A nanobody against a DUF6455 domain-containing protein

A tryptophan stands out in this site on the DUF6455 domain-containing protein from Thalassobaculum, amid a largely helical surface of valines, a phenylalanine and a few charged residues. All structures and binding outcomes here are computed, not measured.

The target sequence: MLGTRWVEEHSALFGRMAERKGVDWSKVTGPADAIAVRHAVHACLSCRDVAACRTALDAPADTPQDMEFCPNRELFERFTRTG

The starting nanobody: QVQLVESGGGLVQAGGSLRLSCAASGNFLFILNGGWYRQTPGSQRELVATIRLLVDDPAGNTNYVDSVKGRFTISGDNAKNTVYLQMSSLKPEDTAVYYCNLMPFILSGGKFEKYWGQGTQVTVSS

Here is the predicted structure of the unmutated complex.
Amino acid sequence: MLGTRWVEEHSALFGRMAERKGVDWSKVTGPADAIAVRHAVHACLSCRDVAACRTALDAPADTPQDMEFCPNRELFERFTRTG
Amino acid sequence: QVQLVESGGGLVQAGGSLRLSCAASGNFLFILNGGWYRQTPGSQRELVATIRLLVDDPAGNTNYVDSVKGRFTISGDNAKNTVYLQMSSLKPEDTAVYYCNLMPFILSGGKFEKYWGQGTQVTVSS
Repeated sequence: MLGTRWVEEHSALFGRMAERKGVDWSKVTGPADAIAVRHAVHACLSCRDVAACRTALDAPADTPQDMEFCPNRELFERFTRTG
Repeated sequence: QVQLVESGGGLVQAGGSLRLSCAASGNFLFILNGGWYRQTPGSQRELVATIRLLVDDPAGNTNYVDSVKGRFTISGDNAKNTVYLQMSSLKPEDTAVYYCNLMPFILSGGKFEKYWGQGTQVTVSS
């Protein structure tokens, strides 16, 4: 695994993707939800598609982007306002 | 809002031991990283030890400054949101104010933020 700075920078991508997907953090209400979020951040650190993630997030929010690569797609849908 | 509570400092004779604790409380989900720093008057704050709490790194989750290797051990307990520094074989040059630093995931903002404790004095007498 990489150094502390690498972990911090790549964990920030989780937060950026969650914001892009419209996650409502008020829906995280119990220990099981907290464990799910922790696992999702860890999945982001293991993701092979970091470059695709950065590219998609660097594009304007109103530009359609293919985000099928994201391992946390299901988690974000679970906590979105519309889900 | 997140608060860090440091404890475990005090006066100890050379060769003795202390265990510092740093517990986070407030509106956060978990801690990404933790660390201990120390400072003497007139000097810059010095890194002592760091720990990665989220990820189990095969290369190791801890790092230490050379002057404390073999004597100090940093550890963490994710269930208690607490980071510890076990200090053994203490020397007068370890005398300093010790500060903890934690990086919790802040739920209201959906991101990690760094927080510092207020510091705890460690004094090692001859």

Numbering runs sequentially along each chain, with no antibody scheme. Every swap is in the nanobody, and the residues it touches belong to the target. Each variant is built on and compared with the current lead, initially the starting design.

Is Lys111→Arg, at a CDR3 position with no lasting target contact, a gain, a loss or neutral for binding? Neutral, by prediction. Arginine keeps the positive charge and finds no partner either, so the starting design stays.

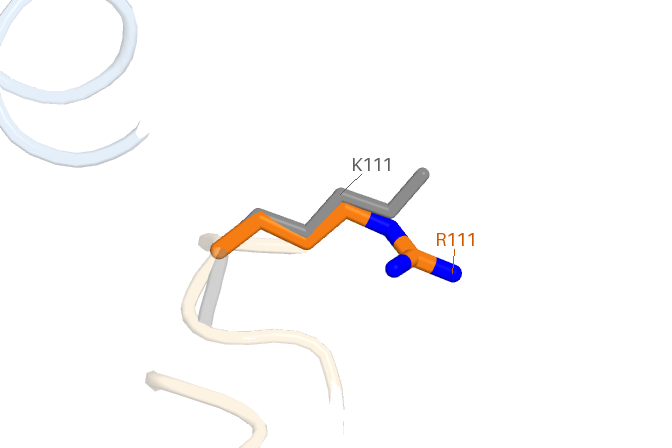
Lys111→Arg, with no target residue near enough to draw; close-ups show old side chains gray, new ones orange and target residues blue. The close-ups each come from a single predicted structure, whose polar contacts are dashed; the discussion ignores those that don't recur across predictions.

Val55 in CDR2 rests on His42, and Phe105 in CDR3 lies against Phe14, Trp25 and Val37. Is Val55→Leu with Phe105→Glu predicted to improve on the current lead? No, it is a large step backward. The complex cannot be placed reliably. A carboxylate among those oily residues is the likelier culprit, though the swaps come together.

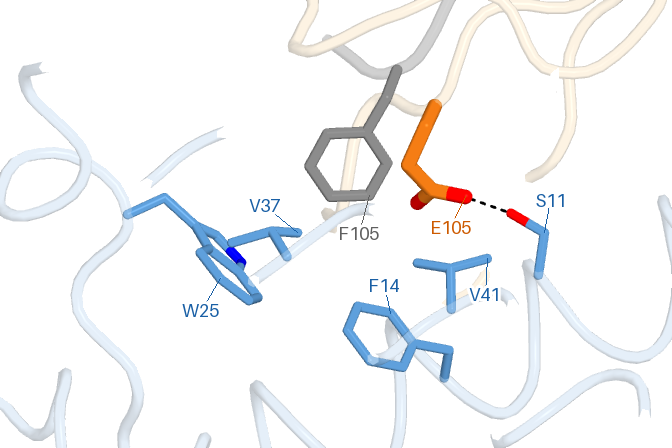
Phe105→Glu with target Phe14, Trp25 and Val37.

Phe30 in CDR1 covers Val37, Arg38 and Val41. Does Phe30→Arg help, hurt or do neither? It hurts predicted binding badly, leaving no dependable pose. Arginine probably suits the valines poorly and brings a like charge close to Arg38.

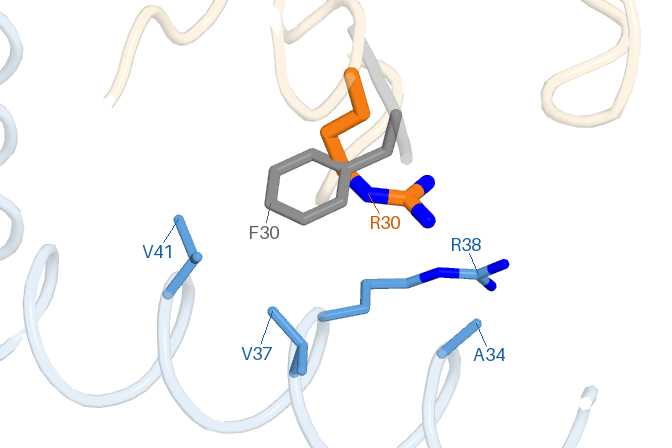
Phe30→Arg with target Val37, Arg38 and Val41.

Leu32 in CDR1 touches Val7, while Leu107 in CDR3 meets Trp25 and Val28. How does Leu32→Asn with Leu107→Phe compare with the current lead in predicted affinity? It falls short, and its placement is uncertain. A polar amide may be a poor neighbor for Val7, or the larger ring may crowd Trp25.

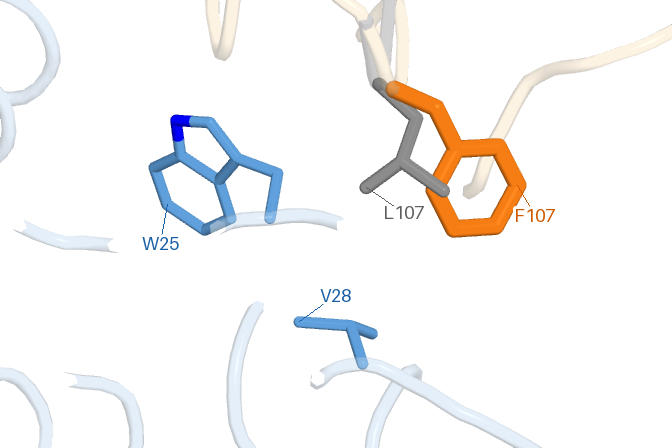
Leu107→Phe with target Trp25 and Val28.

Leu29 in CDR1 nestles among Val28, Ala34 and Val37, and Gly110 in CDR3 grazes Gly15 and Trp25. Is Leu29→Phe with Gly110→Trp harmful or helpful? Very harmful, the prediction suggests. No clear binding arrangement emerges. Both swaps add bulk, possibly more than the site can hold.

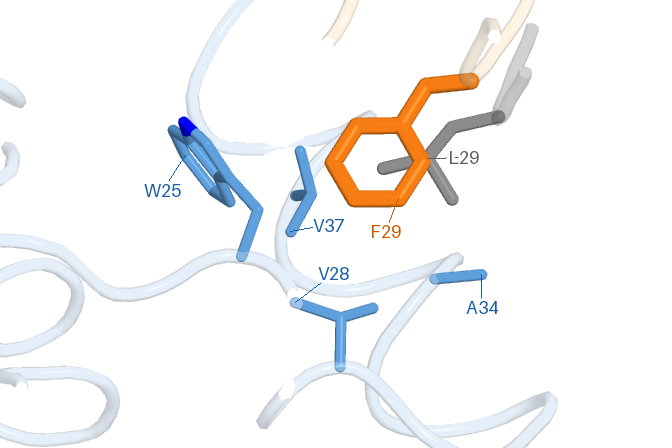
Leu29→Phe with target Trp25, Val28, Ala34 and Val37.

Is Gly110→Gln with Phe112→Pro an improvement, where the glycine skims Gly15 and Trp25 and the CDR3 phenylalanine sits on Ser11 and Val41? No, predicted binding steps backward, and the pose is unresolved. Losing the ring could matter, as could stiffening the loop by removing glycine and adding proline.

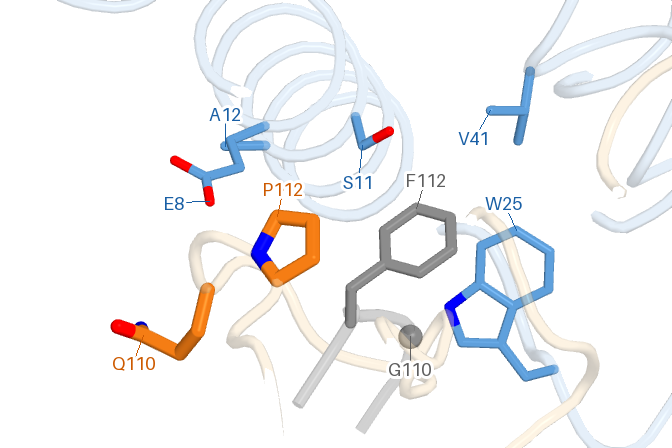
Gly110→Gln and Phe112→Pro with target Ser11, Trp25 and Val41.

Is Phe30→Glu, replacing the ring over Val37, Arg38 and Val41, a gain, a loss or neutral? A predicted loss, with no trustworthy pose. Glutamate could in principle pair with Arg38, but with both charges faring poorly here, nonpolar cover for the valines seems to matter more.

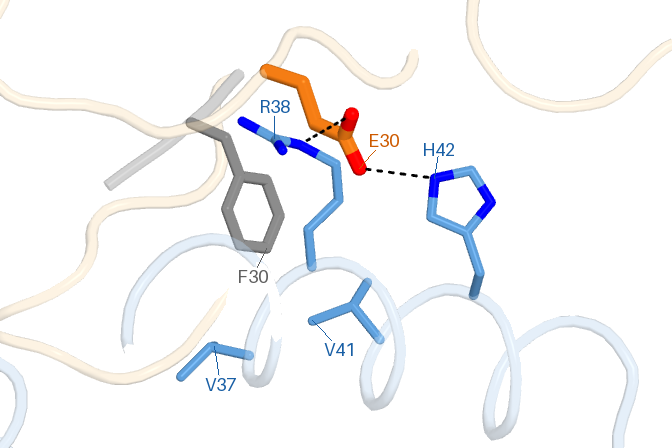
Phe30→Glu with target Val37, Arg38, Val41 and His42.

Leu32 touches Val7, and Leu54 in CDR2 leans on Arg38 and Val41. Is Leu32→Ile with Leu54→Pro predicted to be an improvement? No, it is roughly equal. Ile32 keeps Val7 and adds Val41, His42 and Leu45, while Pro54 moves to His42. The binder's Asn33 reaches Val7 and its Leu53 backbone hydrogen-bonds to His42, but Val55 loses His42. Gains and losses may cancel, and the lead is unchanged.

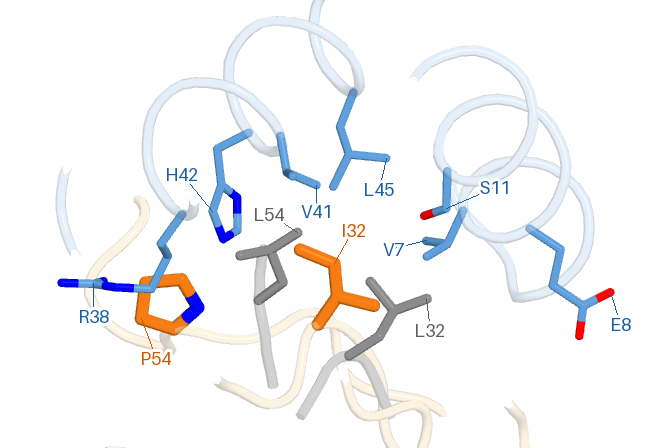
Leu32→Ile and Leu54→Pro with target Val7, Arg38, Val41, His42 and Leu45.

Phe30 lies over Val37, Arg38 and Val41, and the backbone of Leu53 in CDR2 hydrogen-bonds to Arg38. Does Phe30→Tyr with Leu53→Gly help or hurt? It hurts in the prediction, and the docking is doubtful. The added hydroxyl may sit badly by the valines, or glycine may loosen the loop presenting that bond.

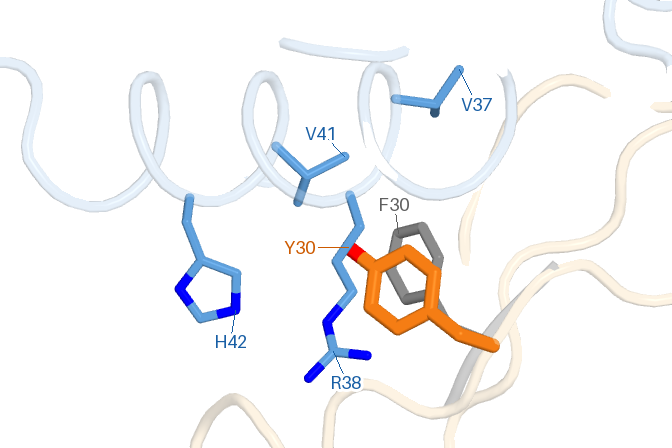
Phe30→Tyr with target Val37, Arg38, Val41 and His42.

Leu53 bonds to Arg38 through its backbone, Asp57 in CDR2 touches Met1, and Phe105 meets Phe14, Trp25 and Val37. How does the combination of Leu53→Asp, Asp57→Gly and Phe105→Ser compare in expected affinity? It falls far short, without a reliable pose. Serine would leave the aromatic patch largely bare, although the CDR2 swaps may share the blame.

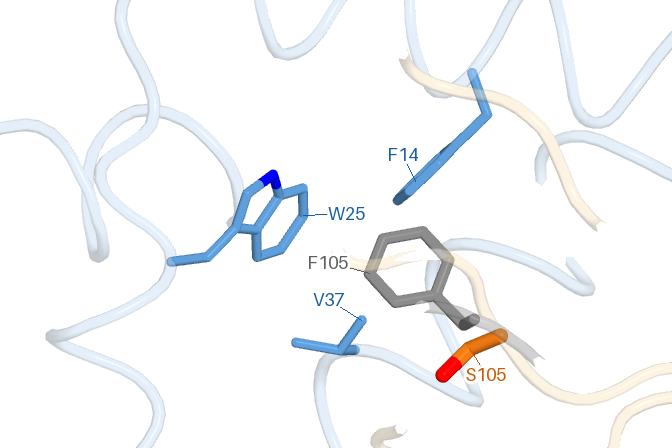
Phe105→Ser with target Phe14, Trp25 and Val37.

Phe30 and Phe112 both touch Val41, the first also meeting Val37 and Arg38, the second Ser11. Is Phe30→Leu with Phe112→Tyr harmful or helpful? Strongly harmful, as modelled, with no settled placement. Both swaps are conservative, so at least one position may need phenylalanine's particular shape or its lack of a hydroxyl.

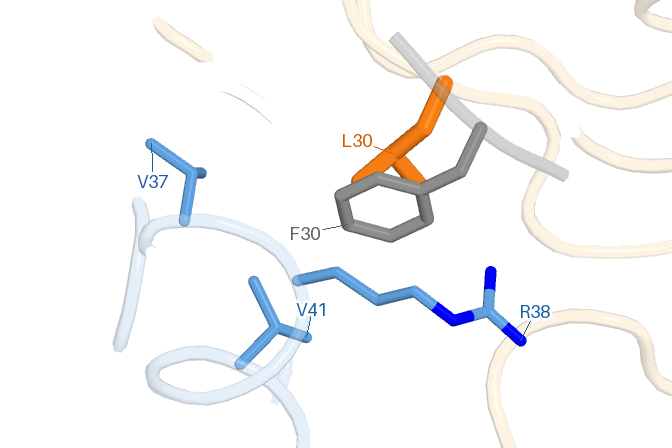
Phe30→Leu with target Val37, Arg38 and Val41.

Is Phe30→Glu with Asp57→Phe an improvement, given that Phe30 covers Val37, Arg38 and Val41 and Asp57 touches Met1? No, it is a predicted step backward, and the pose is uncertain. Glu30 already loses on its own, and a ring at position 57 evidently does not rescue it.

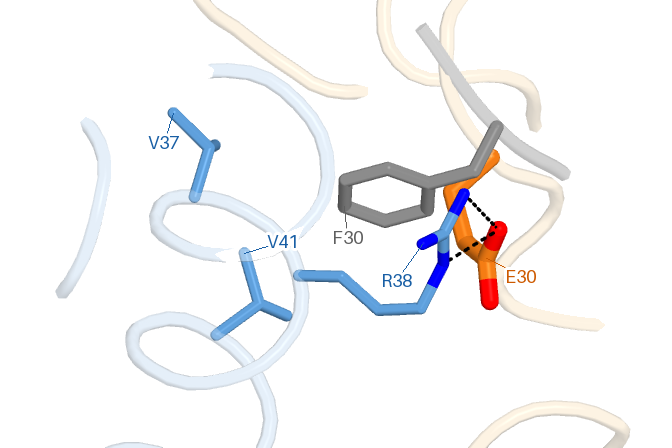
Phe30→Glu with target Val37, Arg38 and Val41.

Pro58 in CDR2 and Lys111 and Glu113 in CDR3 have no sustained contact with the target. Is the variant with Pro58→Thr, Lys111→Arg and Glu113→Tyr a gain, a loss or neutral? A predicted gain, and it becomes the current lead with all three swaps. The new residues hold no contact either, but the pose shifts: Leu32 picks up Val41 and Leu45, Asn33 reaches Val7, and Leu54 leaves Arg38 and Val41. Direct contacts do not explain the gain. Since Arg111 alone is neutral, the other swaps may be reshaping the loops.

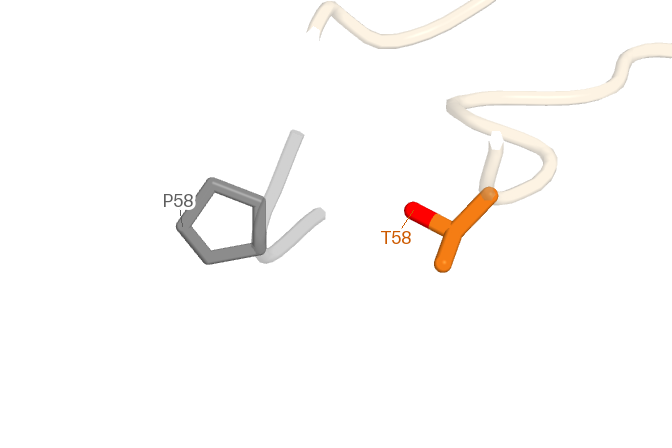
Pro58→Thr, with the earlier binder overlaid on the variant's pose and no target residue near enough to draw.

Met103 in CDR3 rests against Glu8. Is Met103→Arg predicted to improve on the current lead? Yes, and it is carried forward. Arg103 keeps that contact and adds a salt bridge to Glu8 and a hydrogen bond to Ser11. Its long chain likely stands in for methionine while its charged tip satisfies these polar neighbors.

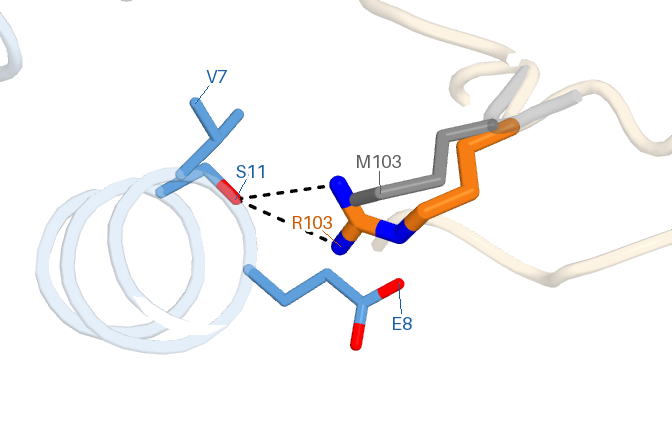
Met103→Arg with target Val7, Glu8 and Ser11.

Leu29 sits among Val28, Ala34 and Val37. Does Leu29→Ile help, hurt or do neither? It hurts predicted binding severely. Ile29 holds Ala34 and Val37 but misses Val28; Arg103 also loses its hydrogen bond to Ser11, and the binder's Lys114 its salt bridge to Glu8. Branching nearer the backbone may spoil a close fit and disturb the wider interface.

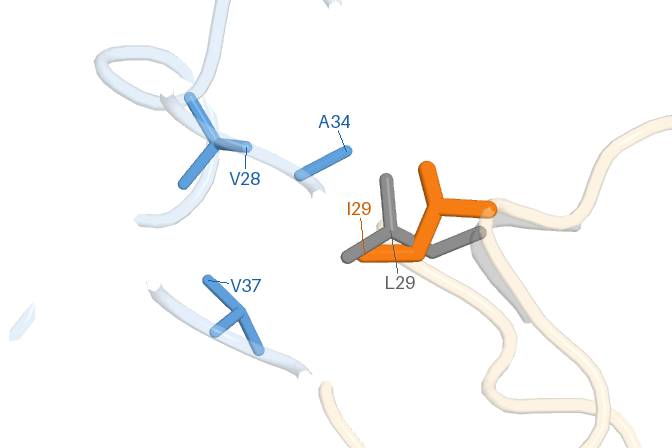
Leu29→Ile with target Val28, Ala34 and Val37.

In the current lead, Arg52 in CDR2 touches His42 and Leu45, and Val55 meets Arg38, His39 and His42. How does Arg52→Leu with Val55→Leu compare in predicted affinity? It outperforms the lead, and both swaps are kept. Leu52 lies against Val7 and Leu45, Leu55 retains only His42, and Leu54 gains Val41, His42 and Leu45. Phe30 gives up Val41, and Leu32 both Val41 and Leu45. A more nonpolar CDR2 plausibly suits this surface, though neither swap can be credited alone.

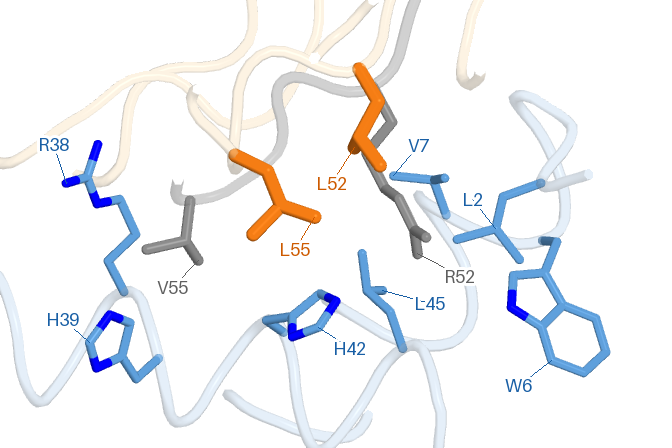
Arg52→Leu and Val55→Leu with target Val7, Arg38, His39, His42 and Leu45.

Lys114 in CDR3 now only brushes Glu8. Is Lys114→Asp harmful or helpful? Neither, by prediction, and it is not kept. Asp114 makes no lasting contact, and Arg103 loses touch with Glu8, salt bridge included. The new negative charge may draw the arginine away, but the contacts do not explain why the outcome holds level.

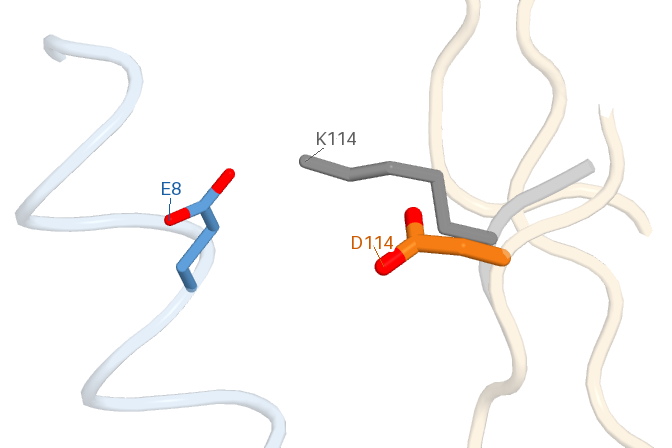
Lys114→Asp with target Glu8.

The best design overall carries Arg52→Leu, Val55→Leu, Pro58→Thr, Met103→Arg, Lys111→Arg and Glu113→Tyr. It is predicted to bind far better than the start, with moderate confidence in its modelled interface.

Its sequence: QVQLVESGGGLVQAGGSLRLSCAASGNFLFILNGGWYRQTPGSQRELVATILLLLDDTAGNTNYVDSVKGRFTISGDNAKNTVYLQMSSLKPEDTAVYYCNLRPFILSGGRFYKYWGQGTQVTVSS

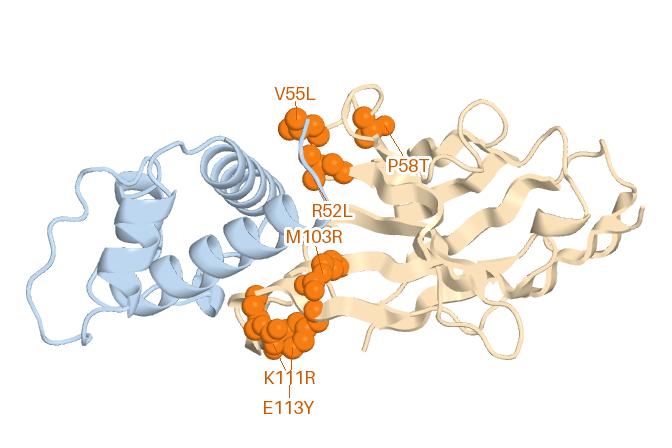
The final complex, with the target pale blue, the binder pale orange and side chains that differ from the start as orange spheres.

What does this target want from a binder? The predictions favor closely fitted nonpolar side chains. In CDR1, that means leucine at 29 against the target's Val28, Ala34 and Val37, phenylalanine at 30 over Val37 and Arg38, and an aliphatic residue at 32 by Val7. In CDR2, leucines at 52, 54 and 55 together cover Val7, Arg38, Val41, His42 and Leu45. In CDR3, the binder's Phe105 and Leu107 meet Trp25, and Phe112 covers Ser11 and Val41, though these three are only ever changed alongside other swaps. Charge is favored at 103, where arginine faces Glu8, although the level result with Asp114 leaves open how much the salt bridge itself matters.

The predictions most clearly disfavor either charge at 30 and isoleucine at 29. With less certainty, they also argue against polar residues at 105, added bulk at 29, 107 or 110, and replacing Phe112.